Nanobody variants against human alsin

The starting design is a 125-residue nanobody that sits on a mostly helical surface of human alsin (ALS2). CDR3 makes most of the contact, with help from CDR2 and CDR1.

Target sequence: GYIASLHELATTERRFYSKLSDIKSQILRPLLSLENLGTTTTVQLLQEVASRFSKLCYLIGQHGASLSSFLHGVKEARSLVILKHSSLFLDSYTEYCTSITNFLVMGGFQLLAKPAIDFLNKNQELLQDLSEVNDENTQLMEILNTLFFLPIRRLHNYAKVLLKLATCFEVASPEYQKLQDSSSCYECLALHLGRK

Starting nanobody: QVQLVETGGGLVQPGGSLRLSCTASGFTFTYYAMNWVRQAPGKGLEWLSGIEPVGGTTYYADSVKGRFTISRDNAKNTLYLQMNSLQPDDTAVYFCAKGGRYFDWFESPDAFDIWGQGTQVTVSS

Numbering runs sequentially along each chain, without an antibody scheme. In CDR3, Tyr102, Trp105 and Phe106 lie against the helices, while Asp104 and Glu107 pair with basic target residues. All structures and outcomes here are computed predictions, untested by experiment. Each mutant is built on and compared with the working design, the best one so far.

1. Problem: Binder Glu52 hydrogen-bonds to target Ser51 and forms a salt bridge with target Arg52. What does E52Q do? Solution: The swap is predicted to be neutral and is not kept. Gln52 loses the salt bridge but bonds to target Ser51 and the Gln47 backbone. Hydrogen bonds appear elsewhere as some packing disappears, so gains and losses may cancel.

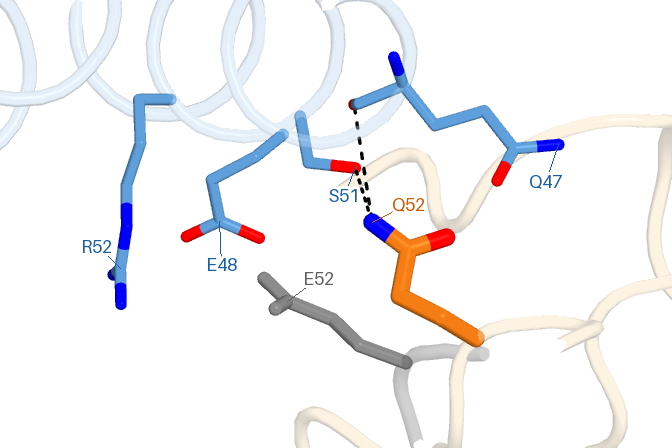
E52Q beside target Gln47, Glu48, Ser51 and Arg52, with the old side chain gray, the new one orange and target residues blue. Dashes in these pictures mark polar contacts in a single prediction; some don't hold up in repeat predictions, and the text doesn't count them.

2. Problem: Binder Tyr102 rests against target Leu32, Ala50 and Ser51. What happens when Y102F removes its hydroxyl? Solution: Predicted binding is about the same, so tyrosine stays. Phe102 keeps those neighbors and also reaches target Lys24, Arg29 and Ser54, suggesting that the hydroxyl is dispensable.

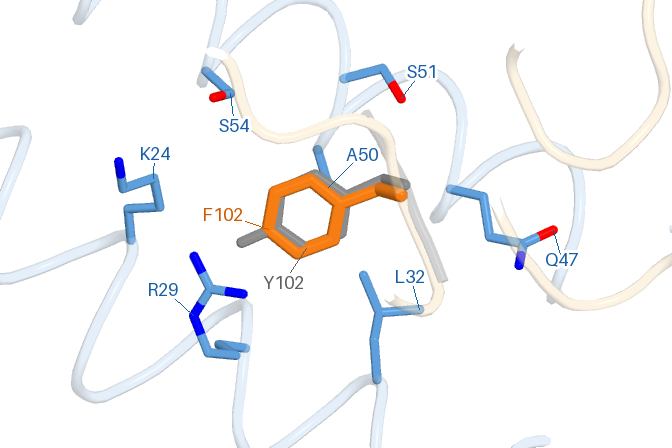
Y102F with target Lys24, Arg29, Leu32, Gln47, Ala50, Ser51 and Ser54.

3. Problem: E52V puts a small nonpolar side chain where binder Glu52 meets target Ser51 and Arg52. How does it fare? Solution: The prediction is neutral, and the working design stands. Val52 only grazes target Glu48 and Ser51, but a new hydrogen bond from binder Thr57 to Glu48 may help compensate.

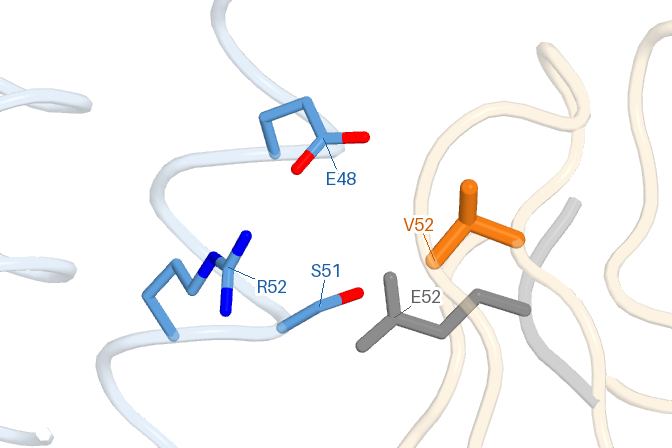
E52V with target Glu48, Ser51 and Arg52.

4. Problem: What if E52T replaces the same glutamate, the partner of target Ser51 and Arg52, with threonine? Solution: This mutant is predicted to bind more tightly and becomes the working design. Thr52 lies against target Glu48 and hydrogen-bonds to it, while binder Val54 and Thr57 also engage that residue. Since glutamine and the similarly shaped valine are neutral, the gain probably comes from the hydroxyl more than from removing a charge.

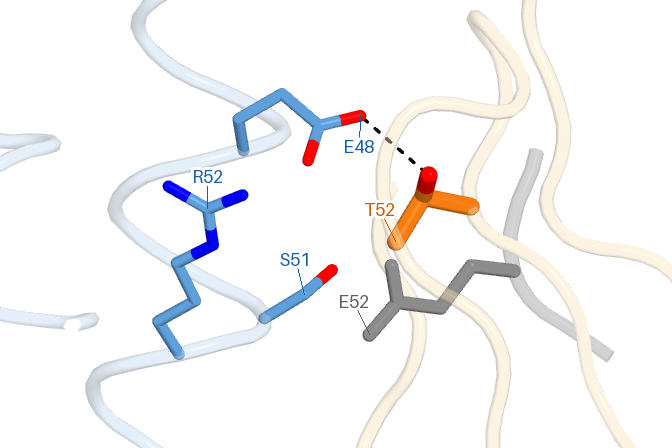
E52T with target Glu48, Ser51 and Arg52.

5. Problem: Binder Glu107, initially paired with target Arg29, has no consistent contact in the working design. What follows from E107D? Solution: The swap is predicted to be beneficial and is kept. Asp107 forms a salt bridge with Arg29, and binder Asp104 settles against target Lys24 and Arg29. The shorter side chain may hold its charge in place more readily.

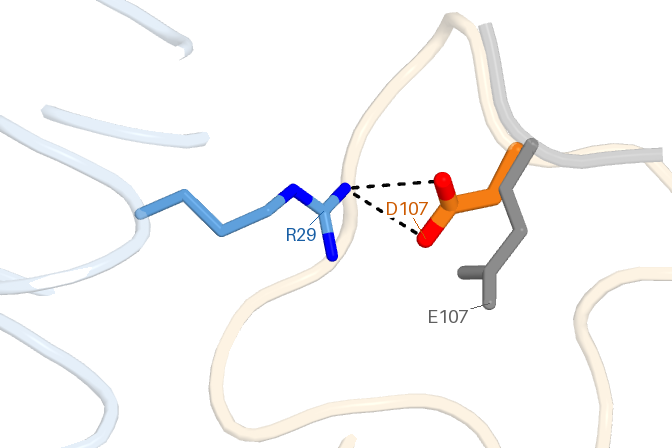
E107D with target Arg29.

6. Problem: Binder Phe103 hydrogen-bonds through its backbone to target Ser51. What does F103K change? Solution: It is predicted to be strongly deleterious and is dropped. The nanobody can no longer be placed reliably. A backbone bond does not explain this sensitivity, though the ring might support the loop's shape.

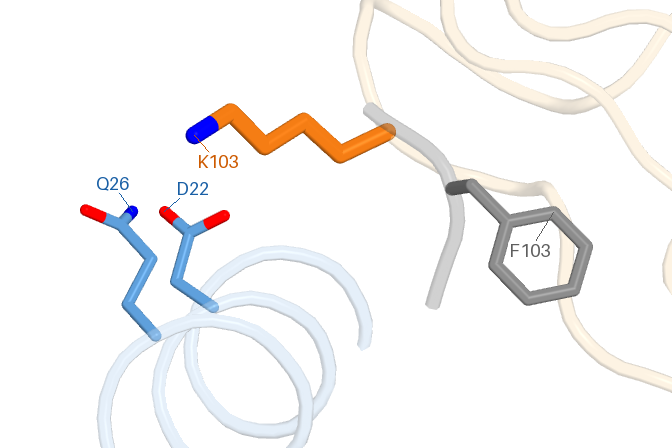
F103K with target Asp22 and Gln26, the previous binder overlaid on the new pose.

7. Problem: Binder Tyr102 now touches target Arg29, Leu32, Gln47 and Ala50. How does Y102I compare? Solution: The mutant is predicted to bind far more weakly, so tyrosine remains. No dependable binding arrangement emerges. Because phenylalanine is tolerated, the site seems to favor a flat ring over a branched hydrophobic group.

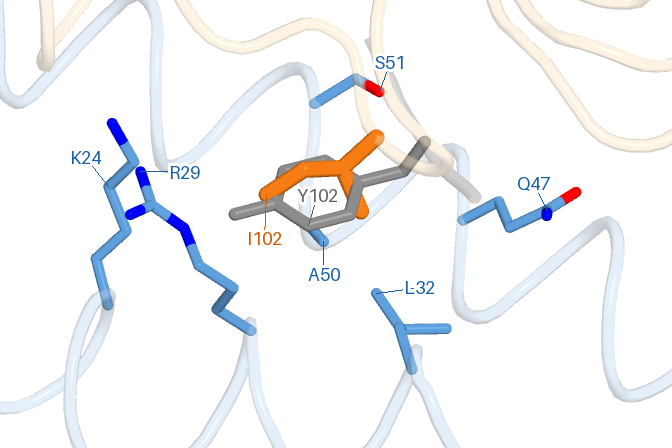
Y102I with target Lys24, Arg29, Leu32, Gln47, Ala50 and Ser51.

8. Problem: Binder Thr57 hydrogen-bonds to target Glu48 and Arg52. What comes of removing a methyl group with T57S? Solution: Tighter binding is predicted, and the swap carries forward. Ser57 retains those bonds, and its backbone now bonds to Glu48 too. The smaller residue may let the loop fit more closely around the carboxylate.

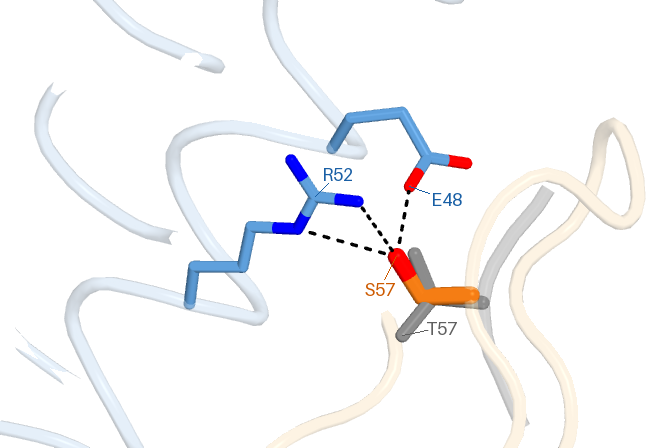
T57S with target Glu48 and Arg52.

9. Problem: Binder Asp104 forms salt bridges with target Lys24 and Arg29, while binder Trp105 lies against target Ser54, Lys55 and Tyr58. What do D104W and W105F do together? Solution: The pair is predicted to be highly deleterious, and neither swap is kept. The nanobody's position becomes uncertain. Trading the salt bridges for a bulky ring is a plausible cause, but this mutant cannot separate the swaps.

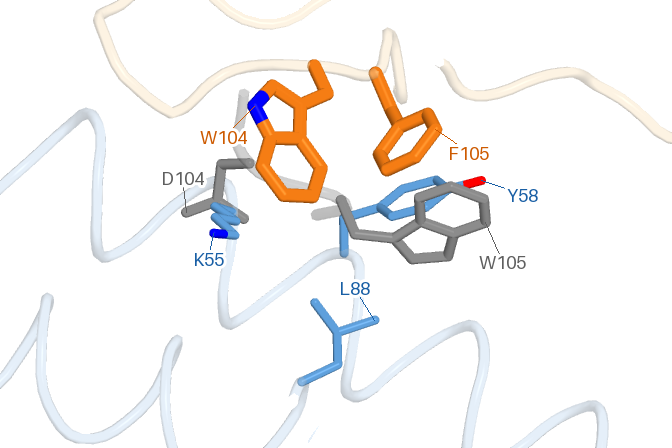
D104W and W105F with target Lys55, Tyr58 and Leu88, the previous binder overlaid on the new pose.

10. Problem: The backbone of binder Gly56 bonds to target Glu48, and binder Tyr102 contacts target Arg29, Leu32, Gln47 and Ala50. What about G56N with Y102Q? Solution: Much weaker binding is predicted, leaving the working design unchanged. The modelled complex is too uncertain for its contacts to be read. Losing the ring would fit the isoleucine result, although replacing glycine could also strain CDR2.

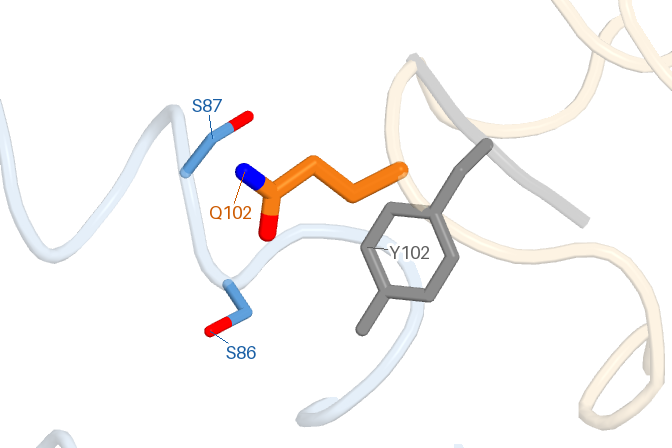
Y102Q with target Ser86 and Ser87, the previous binder overlaid on the new pose.

11. Problem: Binder Val54 touches target Gln44 and Glu48, and binder Trp105 covers target Ser54, Lys55 and Tyr58. How do V54S and W105Y fare? Solution: Together they are predicted to be beneficial, and both join the working design. The binder's new Ser54 stays against Gln44 and hydrogen-bonds to Glu48. Tyr105 preserves the tryptophan's contacts, including a backbone bond to target Ser54. The added bond to Glu48 may explain the gain, but neither swap is tried alone.

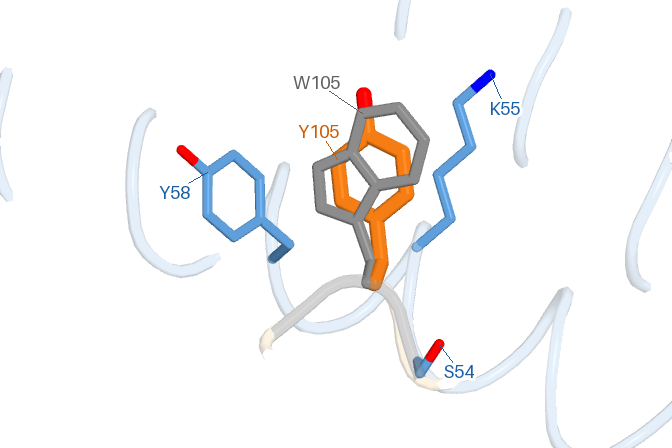
W105Y with target Ser54, Lys55 and Tyr58.

12. Problem: Binder Tyr102 sits against target Arg29, Leu32, Gln47 and Ala50, while binder Asp104 pairs with target Lys24 and Arg29. What results from Y102M plus D104E? Solution: The mutant is predicted to bind more weakly and is set aside. Met102 contacts target Lys24, Leu28, Arg29, Leu32 and Ala50, and Glu104 keeps the salt bridges without the close packing. Binder Arg101 and Phe103 lose their bonds to target Leu34 and Ser51, respectively, suggesting that one or both swaps shift CDR3.

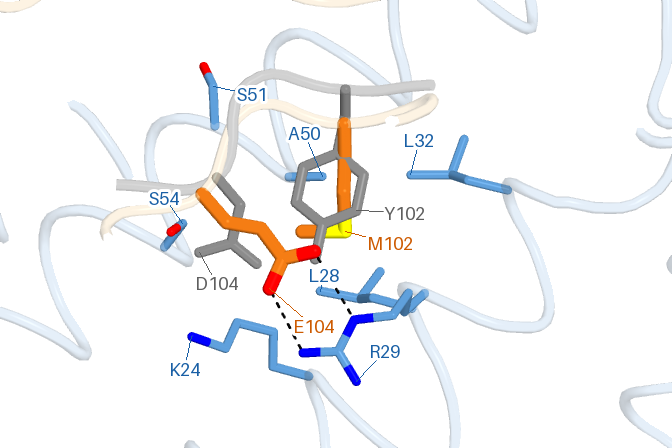
Y102M and D104E with target Lys24, Leu28, Arg29, Leu32, Ala50, Ser51 and Ser54.

13. Problem: Binder Arg101 leans on target Leu32, bonds to the backbone of target Leu34 and uses its own backbone to bond to target Gln47. What is the effect of R101S? Solution: The swap is predicted to be severely deleterious, so arginine stays. The mutant finds no convincing placement. Serine is probably too short to replace arginine's packing or reach Leu34.

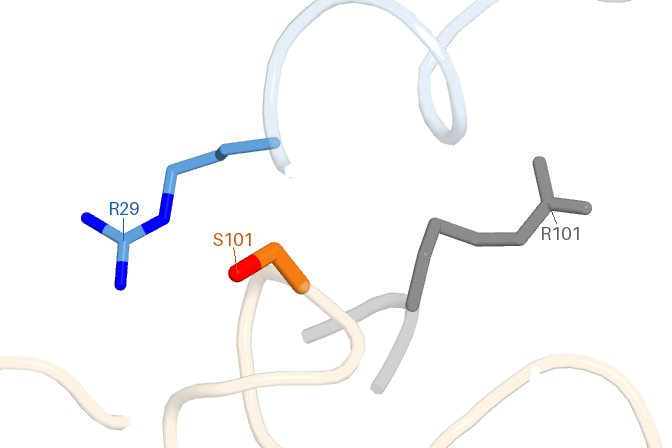
R101S with target Arg29, the previous binder overlaid on the new pose.

14. Problem: Binder Pro53 and Tyr102 both touch target Gln47, and the tyrosine also meets target Arg29, Leu32 and Ala50. What do P53N and Y102E bring? Solution: Binding is predicted to be far weaker, and both swaps are discarded. No trustworthy interface remains to inspect. A charge beside Leu32 and Ala50 may be costly, as may losing proline's rigidity, but their shares are unknown.

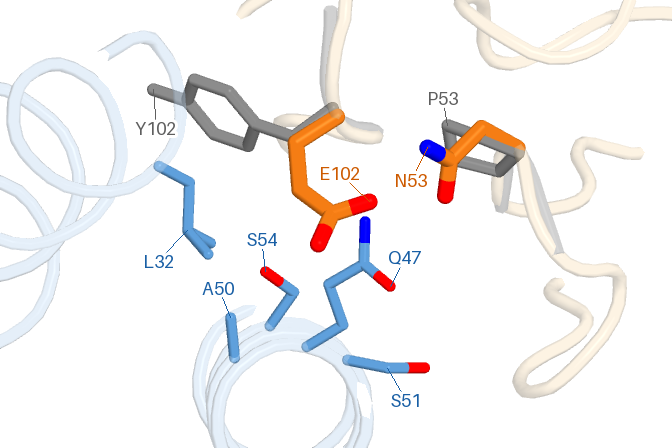
Y102E and P53N with target Leu32, Gln47, Ala50, Ser51 and Ser54, the previous binder overlaid on the new pose.

The best design overall is mutant 11, which carries E52T, V54S, T57S, W105Y and E107D. It is predicted to bind far more tightly than the start, and its interface is modelled with confidence.

Final nanobody: QVQLVETGGGLVQPGGSLRLSCTASGFTFTYYAMNWVRQAPGKGLEWLSGITPSGGSTYYADSVKGRFTISRDNAKNTLYLQMNSLQPDDTAVYFCAKGGRYFDYFDSPDAFDIWGQGTQVTVSS

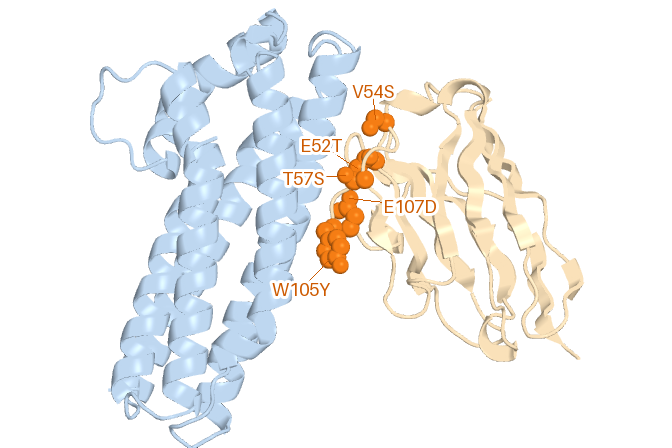
The final complex, with the target pale blue, the binder pale orange and side chains that differ from the start as orange spheres.

In CDR2, the predictions favor small hydroxyl-bearing residues around target Glu48: threonine at binder position 52, serine at 57 and, less certainly, serine at 54. The backbone of binder Gly56 joins the same network.

In CDR3, they favor arginine at 101 and an aromatic ring at 102 beside target Leu32, followed by phenylalanine at 103. Aspartate suits 104, facing target Lys24 and Arg29, and 107, facing Arg29. Rings at 105 and 106 cover target Tyr58, although 106 is never varied.

The predictions argue against serine at 101, isoleucine at 102 and lysine at 103. Other nonaromatic residues at 102, larger residues at 104 and asparagine at 53 or 56 also look risky, though that evidence comes only from paired swaps.